# Fitting a minibinder to a GntR-type helix-turn-helix protein

A tyrosine on one of the target's helices was the landmark of this site, offering a broad aromatic ring next to a proline and an isoleucine. The target was an HTH gntR-type domain-containing protein from Pseudomonadota, possibly represented by just one domain, and the binder was a helical protein of 63 residues. All structures and binding effects here were inferred by computation, not observed in experiments.

Target sequence: MRNPQHALKIDIDRRQTLPIYLQICERFKAAIRAKHLKPGDRVPALRALATQLNTARGTVETAYDILVDEGYLQMRGAAGTFVSSSLPASVLNLAAPRVRECADVPRAEPALT

Starting binder: RSRLRRRLKRAFRYFIKRNSPRARRRLGRAIRDYYGDPRDYKYFLRLLRRDPEAFARFMRRIF

The two are predicted to dock like this:
Amino acid sequence: MRNPQHALKIDIDRRQTLPIYLQICERFKAAIRAKHLKPGDRVPALRALATQLNTARGTVETAYDILVDEGYLQMRGAAGTFVSSSLPASVLNLAAPRVRECADVPRAEPALT
Amino acid sequence: RSRLRRRLKRAFRYFIKRNSPRARRRLGRAIRDYYGDPRDYKYFLRLLRRDPEAFARFMRRIF
Repeated sequence: MRNPQHALKIDIDRRQTLPIYLQICERFKAAIRAKHLKPGDRVPALRALATQLNTARGTVETAYDILVDEGYLQMRGAAGTFVSSSLPASVLNLAAPRVRECADVPRAEPALT
Repeated sequence: RSRLRRRLKRAFRYFIKRNSPRARRRLGRAIRDYYGDPRDYKYFLRLLRRDPEAFARFMRRIF
């Protein structure tokens, strides 16, 4: 029968140089921004999404770790992983600016060199 | 949680303590095993080679 994540079409473009984990992050953020994913929605388990995208579990796990760290997802143990009920202000309040994708690492500060 | 994730974490910690050719090879194998797909693990291997400090910052973020 239909799975909630089936209504959410996340695809990746293997021709791009952008790593797959960043593409996954971007797709989730875009879906949340477009309200295709709403606070409280369940997202696929790591293994299920890895199978769906034909990629390694580590790739999906890294993407989910980033999304949780940035406040887009919440992991609730055995209950699963969900869209955060407290989305970042950049998603909720600002006119959809061109913010950096989910690999929003600290600005490229010069190293100690 | 996964066995491959623990191996990657240990290899990363060893690399941080001892930046040697052996430590880099061990870390490289752990990266390949954890990510699996060349499009992902080649990205991380290149990052490790070209900018080890950026690689380390990223690993600390997810570990």

Each step mutated the working design, meaning the best binder so far. Mutations always refer to the binder, and target residues are identified as such.

## The aromatic contacts and the charged rim

Step 1 combined Y34→M + D37→E + Y43→S + R61→K. Y34 had hydrogen-bonded to target E61 and lain against G58, D37 had touched target I20, Y43 had covered target P19 and Y21, and R61 had formed salt bridges with target D69 and E70. Against the target, this form was predicted to perform far worse than the starting design. It had no reliable docked structure. Losing both tyrosine rings was a plausible cause, but the mutations could not be judged separately.

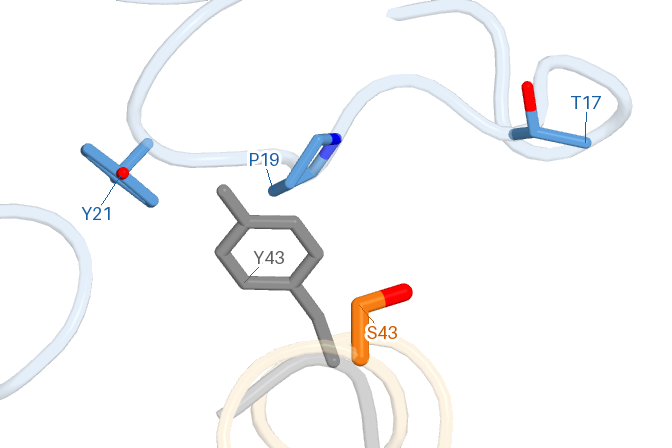
Y43→S laid onto the earlier pose near target T17, P19 and Y21, with the old side chain gray, the new one orange and target residues blue. The close-ups each come from a single predicted structure, whose polar contacts are dashed; a bond that most other predictions lack is treated as absent in the text.

Step 2 made R49→D + M59→F, in helices 3 and 4, where neither residue had steadily touched the target. Predicted affinity improved, and both mutations entered the working design. The new residues also stayed clear of the target, although binder R39 now packed against target I20. Any benefit was probably indirect, perhaps through helix packing or the binder's reduced positive charge.

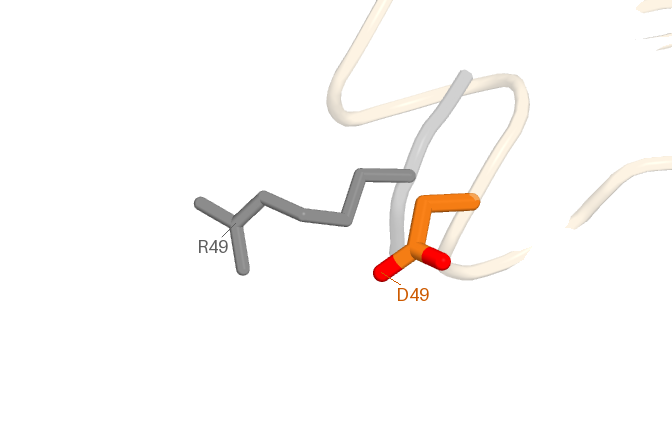
R49→D, with no target residue near enough to be drawn.

Step 3 paired D37→T + R61→Y. In the working design, D37 had formed a salt bridge with target R14, and R61 had done so with target D69 and E70. Bearing these mutations, the binder was predicted to bind much less strongly. T37 hydrogen-bonded to target T55, and Y61 to target D69, while binder D40 lost its hydrogen bond to target T59. Neutral hydrogen bonds apparently made poor replacements for charge pairs, though neither mutation was tested alone.

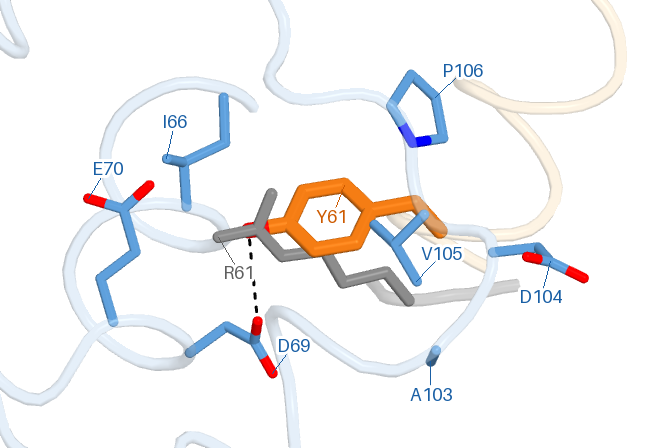
R61→Y among target I66, D69, E70 and A103 to P106.

## Helix 3 and the target's N-terminal loop

Step 4 introduced D40→N + Y43→S + L47→E + R61→P. D40 had hydrogen-bonded to target T59 and to the backbone of target I20 and Y21. Y43 and L47 had packed against target V105, with Y43 also on P19 and Y21, and R61 had paired with target D69 and E70. The set was predicted to be highly detrimental to binding, and no dependable complex emerged. Asparagine lacks the charge that suits aspartate to backbone NH groups, serine removes a ring, and proline disrupts helices, so several causes were possible.

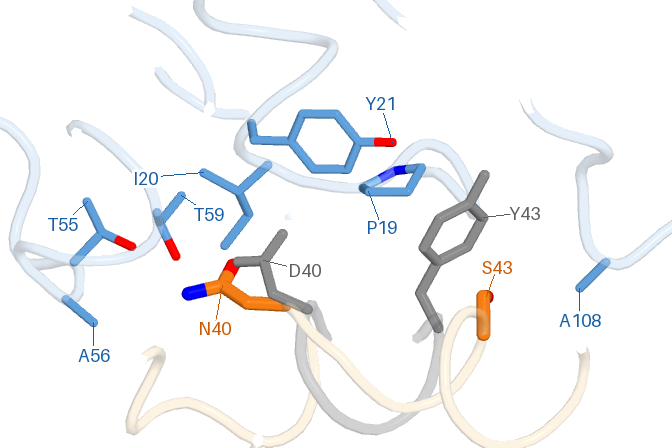
D40→N + Y43→S laid onto the earlier pose near target P19, I20, Y21 and T59.

Step 5 made R39→Q alone. The arginine had touched target I20 and hydrogen-bonded to the backbone of target R14 and Q16. Adding this mutation was expected to tighten binding, and it was carried forward. Glutamine kept the I20 contact and bonded to the backbone of target D13, Q16 and L18, while binder D40 gained packing on target P19. An amide can both donate and accept hydrogen bonds, which likely suited this exposed loop, and it placed no positive charge beside target R14.

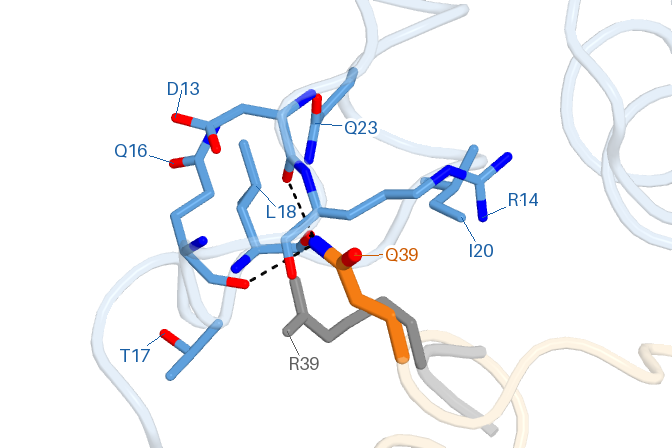
R39→Q beside target D13, R14, Q16, L18 and I20.

Step 6 combined R1→I + Y43→F + F44→H + L47→F. R1 had formed a salt bridge with target E61, Y43 had rested on target P19, Y21 and V105, and F44 on target Y21. L47 by then had no persistent contact. This form was predicted to perform far worse than the working design, and its placement was uncertain. Altering both rings beside target Y21 may have been responsible, but the other mutations could have contributed.

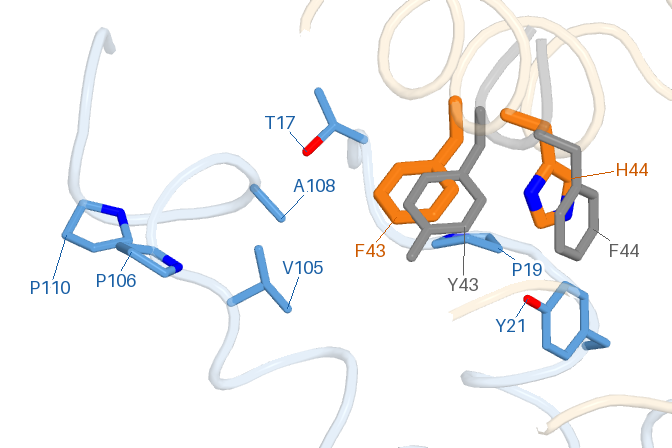
Y43→F + F44→H near target P19, Y21, V105 and P106.

## The binder's outer positions and the surface around target Y21

Step 7 made R3→P + K17→R + R22→E + Y41→S, all at positions without steady target contacts. Predicted affinity rose, and all four mutations joined the working design. The new residues remained off the interface, but the binder's N-terminus engaged differently: R1 reached target D65 and M75, and the S2 backbone hydrogen-bonded to target E61. Binder R5 lost its salt bridge to that glutamate, and D40 its bond to target T59. Proline may have shaped the start of helix 1, although its effect was not isolated.

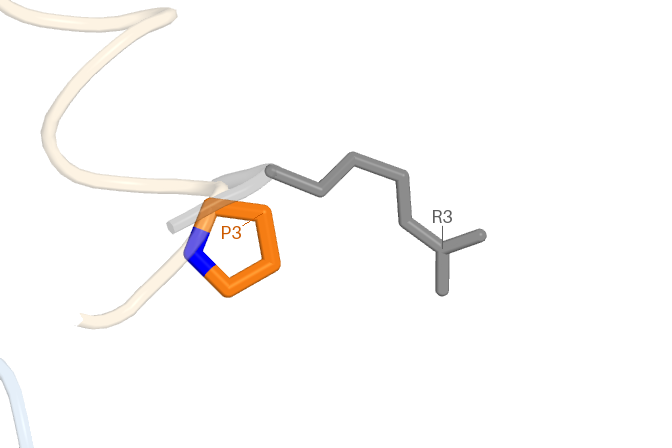
R3→P, with no target residue close enough to appear.

Step 8 tested F44→P, replacing a ring that had packed against target Y21. Bearing this mutation, the binder was predicted to bind far more weakly, and it had no trustworthy pose. Proline both removed the aromatic surface and took a backbone hydrogen bond out of helix 3, so the cost could have come from packing, folding or both.

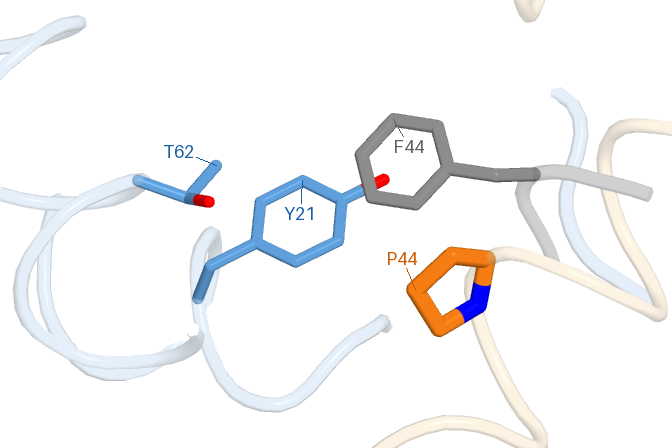
F44→P near target Y21 and T62.

Step 9 paired R5→Y + F58→E. R5 had lain against target E61 and formed a salt bridge with D65, while F58 had nestled among target Y21, T62, I66 and A103. The pair was predicted to be very harmful to binding. Y5 only grazed the acidic residues, and E58 hydrogen-bonded to target Y21 in place of the ring's broad packing. Losing a charge pair and putting a carboxylate on a largely nonpolar surface probably both mattered.

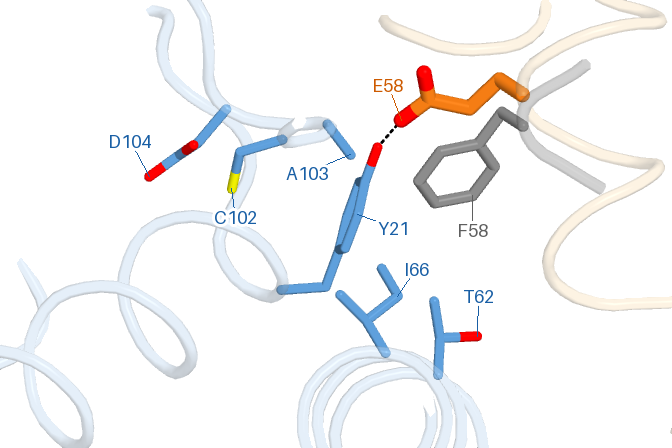
F58→E among target Y21, T62, I66 and A103.

Step 10 introduced Y35→L + D37→R + F44→Y + R50→I. Y35 had covered target G58, T59 and T62, hydrogen-bonding to the last. D37 had engaged target R14, I20 and T55, F44 had touched target Y21, and R50 had no regular partner. Adding these mutations was expected to make binding much weaker, and no convincing complex was obtained. Arginine at 37 would have faced a like charge in target R14, and leucine could not supply Y35's hydrogen bond, though blame could not be apportioned.

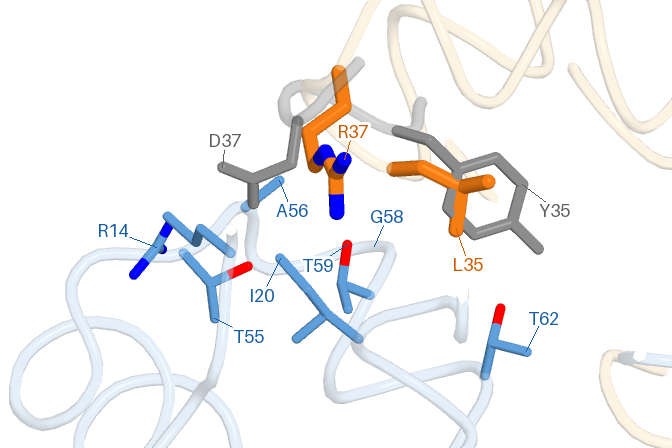
D37→R + Y35→L laid onto the earlier pose near target R14, I20, T55, G58, T59 and T62.

Step 11 made Y43→I alone, where the tyrosine had spanned target P19, Y21 and P106. The isoleucine form was predicted to perform far worse than the working design. I43 reached only target P19, and binder Q39 lost its contacts with target D13 and L18. Hydrophobicity alone seemed insufficient: a short, branched side chain could not cover the same surface as tyrosine.

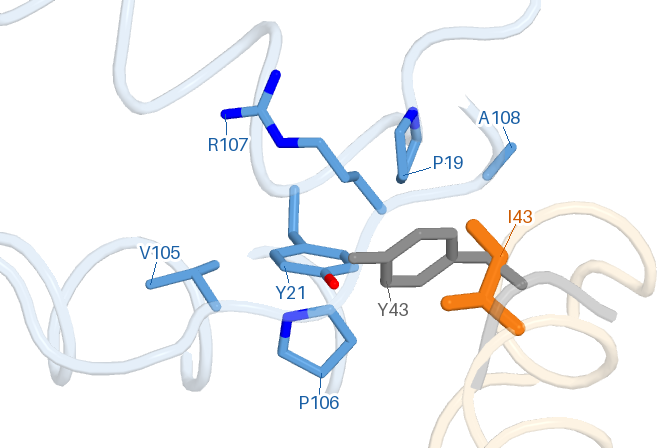
Y43→I near target P19, Y21, V105 and P106.

## The binder's N-terminus and the target's acidic helix

Step 12 combined S2→R + R17→K + L45→V + D49→R. Only S2 had held a steady contact, through its backbone to target E61. Predicted affinity stayed about level, and the working design was unchanged. R2 formed a salt bridge with target E61, but binder R1 let go of target D65 and M75. One charge pair may simply have replaced another.

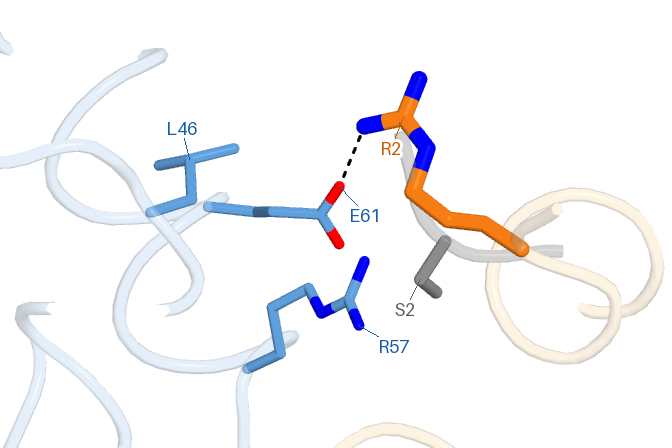
S2→R near target L46, R57 and E61.

Step 13 made R1→S + R7→A + Y14→R + R50→E. R1 had touched target E61 and M75 and paired with D65, whereas the others had no lasting contacts. Bearing these mutations, the binder was predicted to bind with roughly unchanged strength, and they were not kept. S1 made no steady contact and binder S2 lost its backbone bond, but binder R5 regained a salt bridge with target E61. The N-terminal arginines appeared able to stand in for one another.

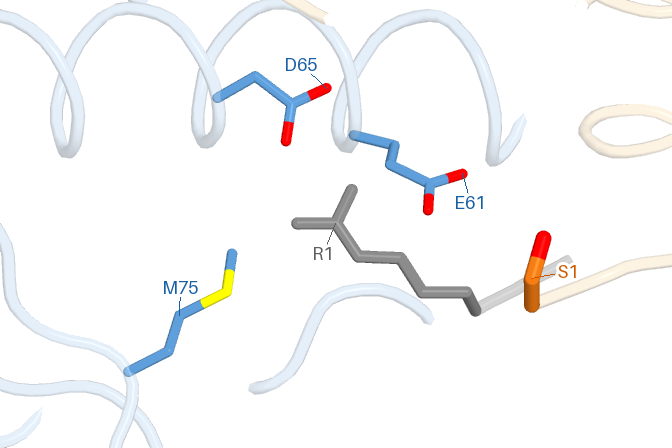
R1→S near target E61, D65 and M75.

## The central packing surface and its edges

Step 14 tested F58→K, exchanging the ring that had lain among target Y21, T62, I66 and A103. The mutation was predicted to be detrimental to binding. Lysine scarcely reached target Y21, and binder R61 lost its salt bridge with target D69. A flexible, charged chain probably could not fill the space as the ring had.

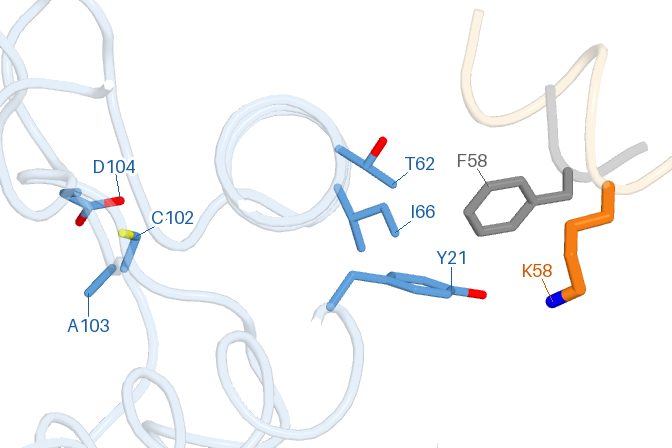
F58→K among target Y21, T62, I66 and A103.

Step 15 paired F44→R + R50→S. F44 had leaned on target Y21, while R50 had made no consistent contact. Adding the pair was expected to weaken binding greatly, and the binder could not be placed with confidence. F44→R was the likelier cause, since it put a charge where a ring had packed and every variant lacking F44 had fared badly.

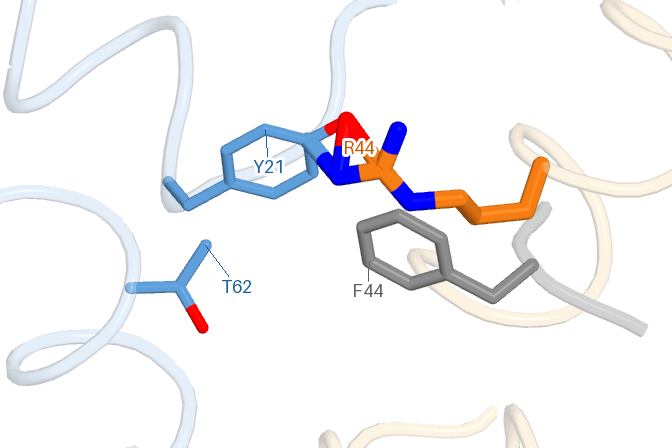
F44→R near target Y21 and T62.

Step 16 made F58→Y, adding just a hydroxyl to the ring that had contacted target Y21, T62, I66 and A103. This form was predicted to perform far worse than the working design. Y58 touched target Y21 and V105 but no longer T62, I66 or A103, and binder Y43 lost contact with target Y21. Together with the glutamate and lysine variants, this suggested a snug site with little tolerance for polar groups.

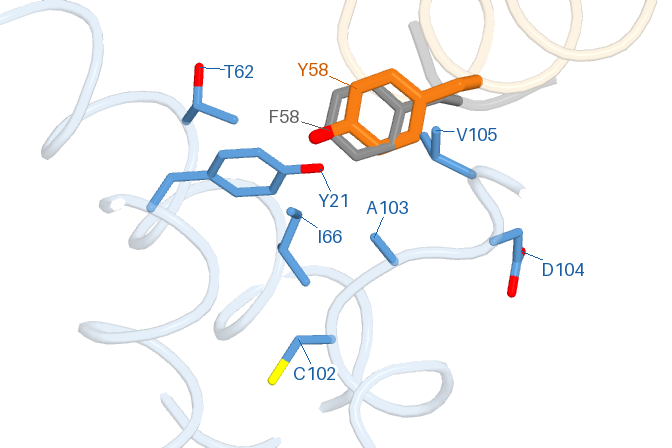
F58→Y among target Y21, T62, I66, A103 and V105.

Step 17 paired Y34→H + I62→N. Y34 had packed against target G58 and E61, hydrogen-bonding to the latter, and binder I62 had rested on target D65 and I66. Predicted affinity fell far below that of the working design. H34 hydrogen-bonded to target T62 and the G58 backbone but left E61, while N62 only brushed target I66. The new hydrogen bonds apparently did not repay the lost contacts, though the two mutations were not separated.

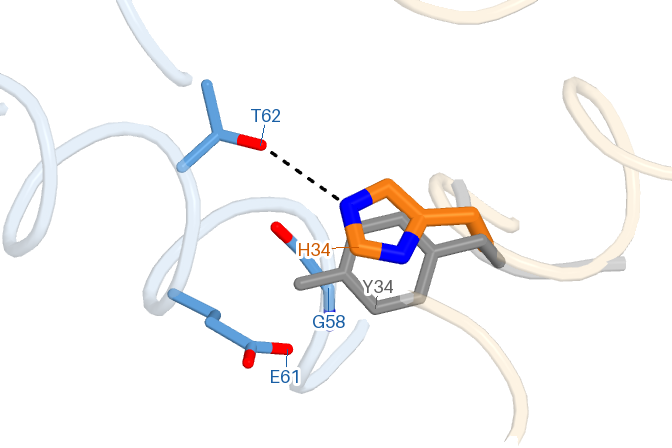
Y34→H near target G58, E61 and T62.

## What this target wants from a binder

The best design was the one reached in step 7, carrying R3→P + K17→R + R22→E + R39→Q + Y41→S + R49→D + M59→F. It was predicted to bind far better than the starting design, with a confidently modelled interface.

Final binder: RSPLRRRLKRAFRYFIRRNSPEARRRLGRAIRDYYGDPQDSKYFLRLLDRDPEAFARFFRRIF

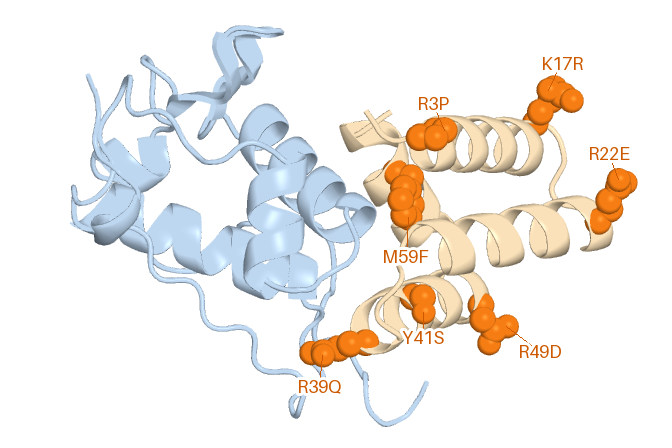
The whole final complex, with the target pale blue, the binder pale orange and side chains that differ from the start as orange spheres.

The predictions favored an aromatic cluster of binder Y43, F44 and F58 around target Y21, with the clearest case for plain phenylalanine at 58. Along the target's N-terminal loop they favored a neutral amide, binder Q39, that could bond to the backbone.

With less certainty, because these positions changed only in combinations, they favored keeping binder D37 opposite target R14, and D40 against the backbone of target I20 and Y21. The same held for binder Y34 and Y35 over target G58, nonpolar I62 against target I66, and R61 facing target D69 and E70. An N-terminal arginine near target E61 and D65 appeared useful, though its exact position seemed flexible.

The predictions disfavored charge or an added hydroxyl at binder position 58, a shorter aliphatic side chain at 43, and proline at 44. They left the most freedom at positions away from the target, where some combinations improved predicted binding without touching it.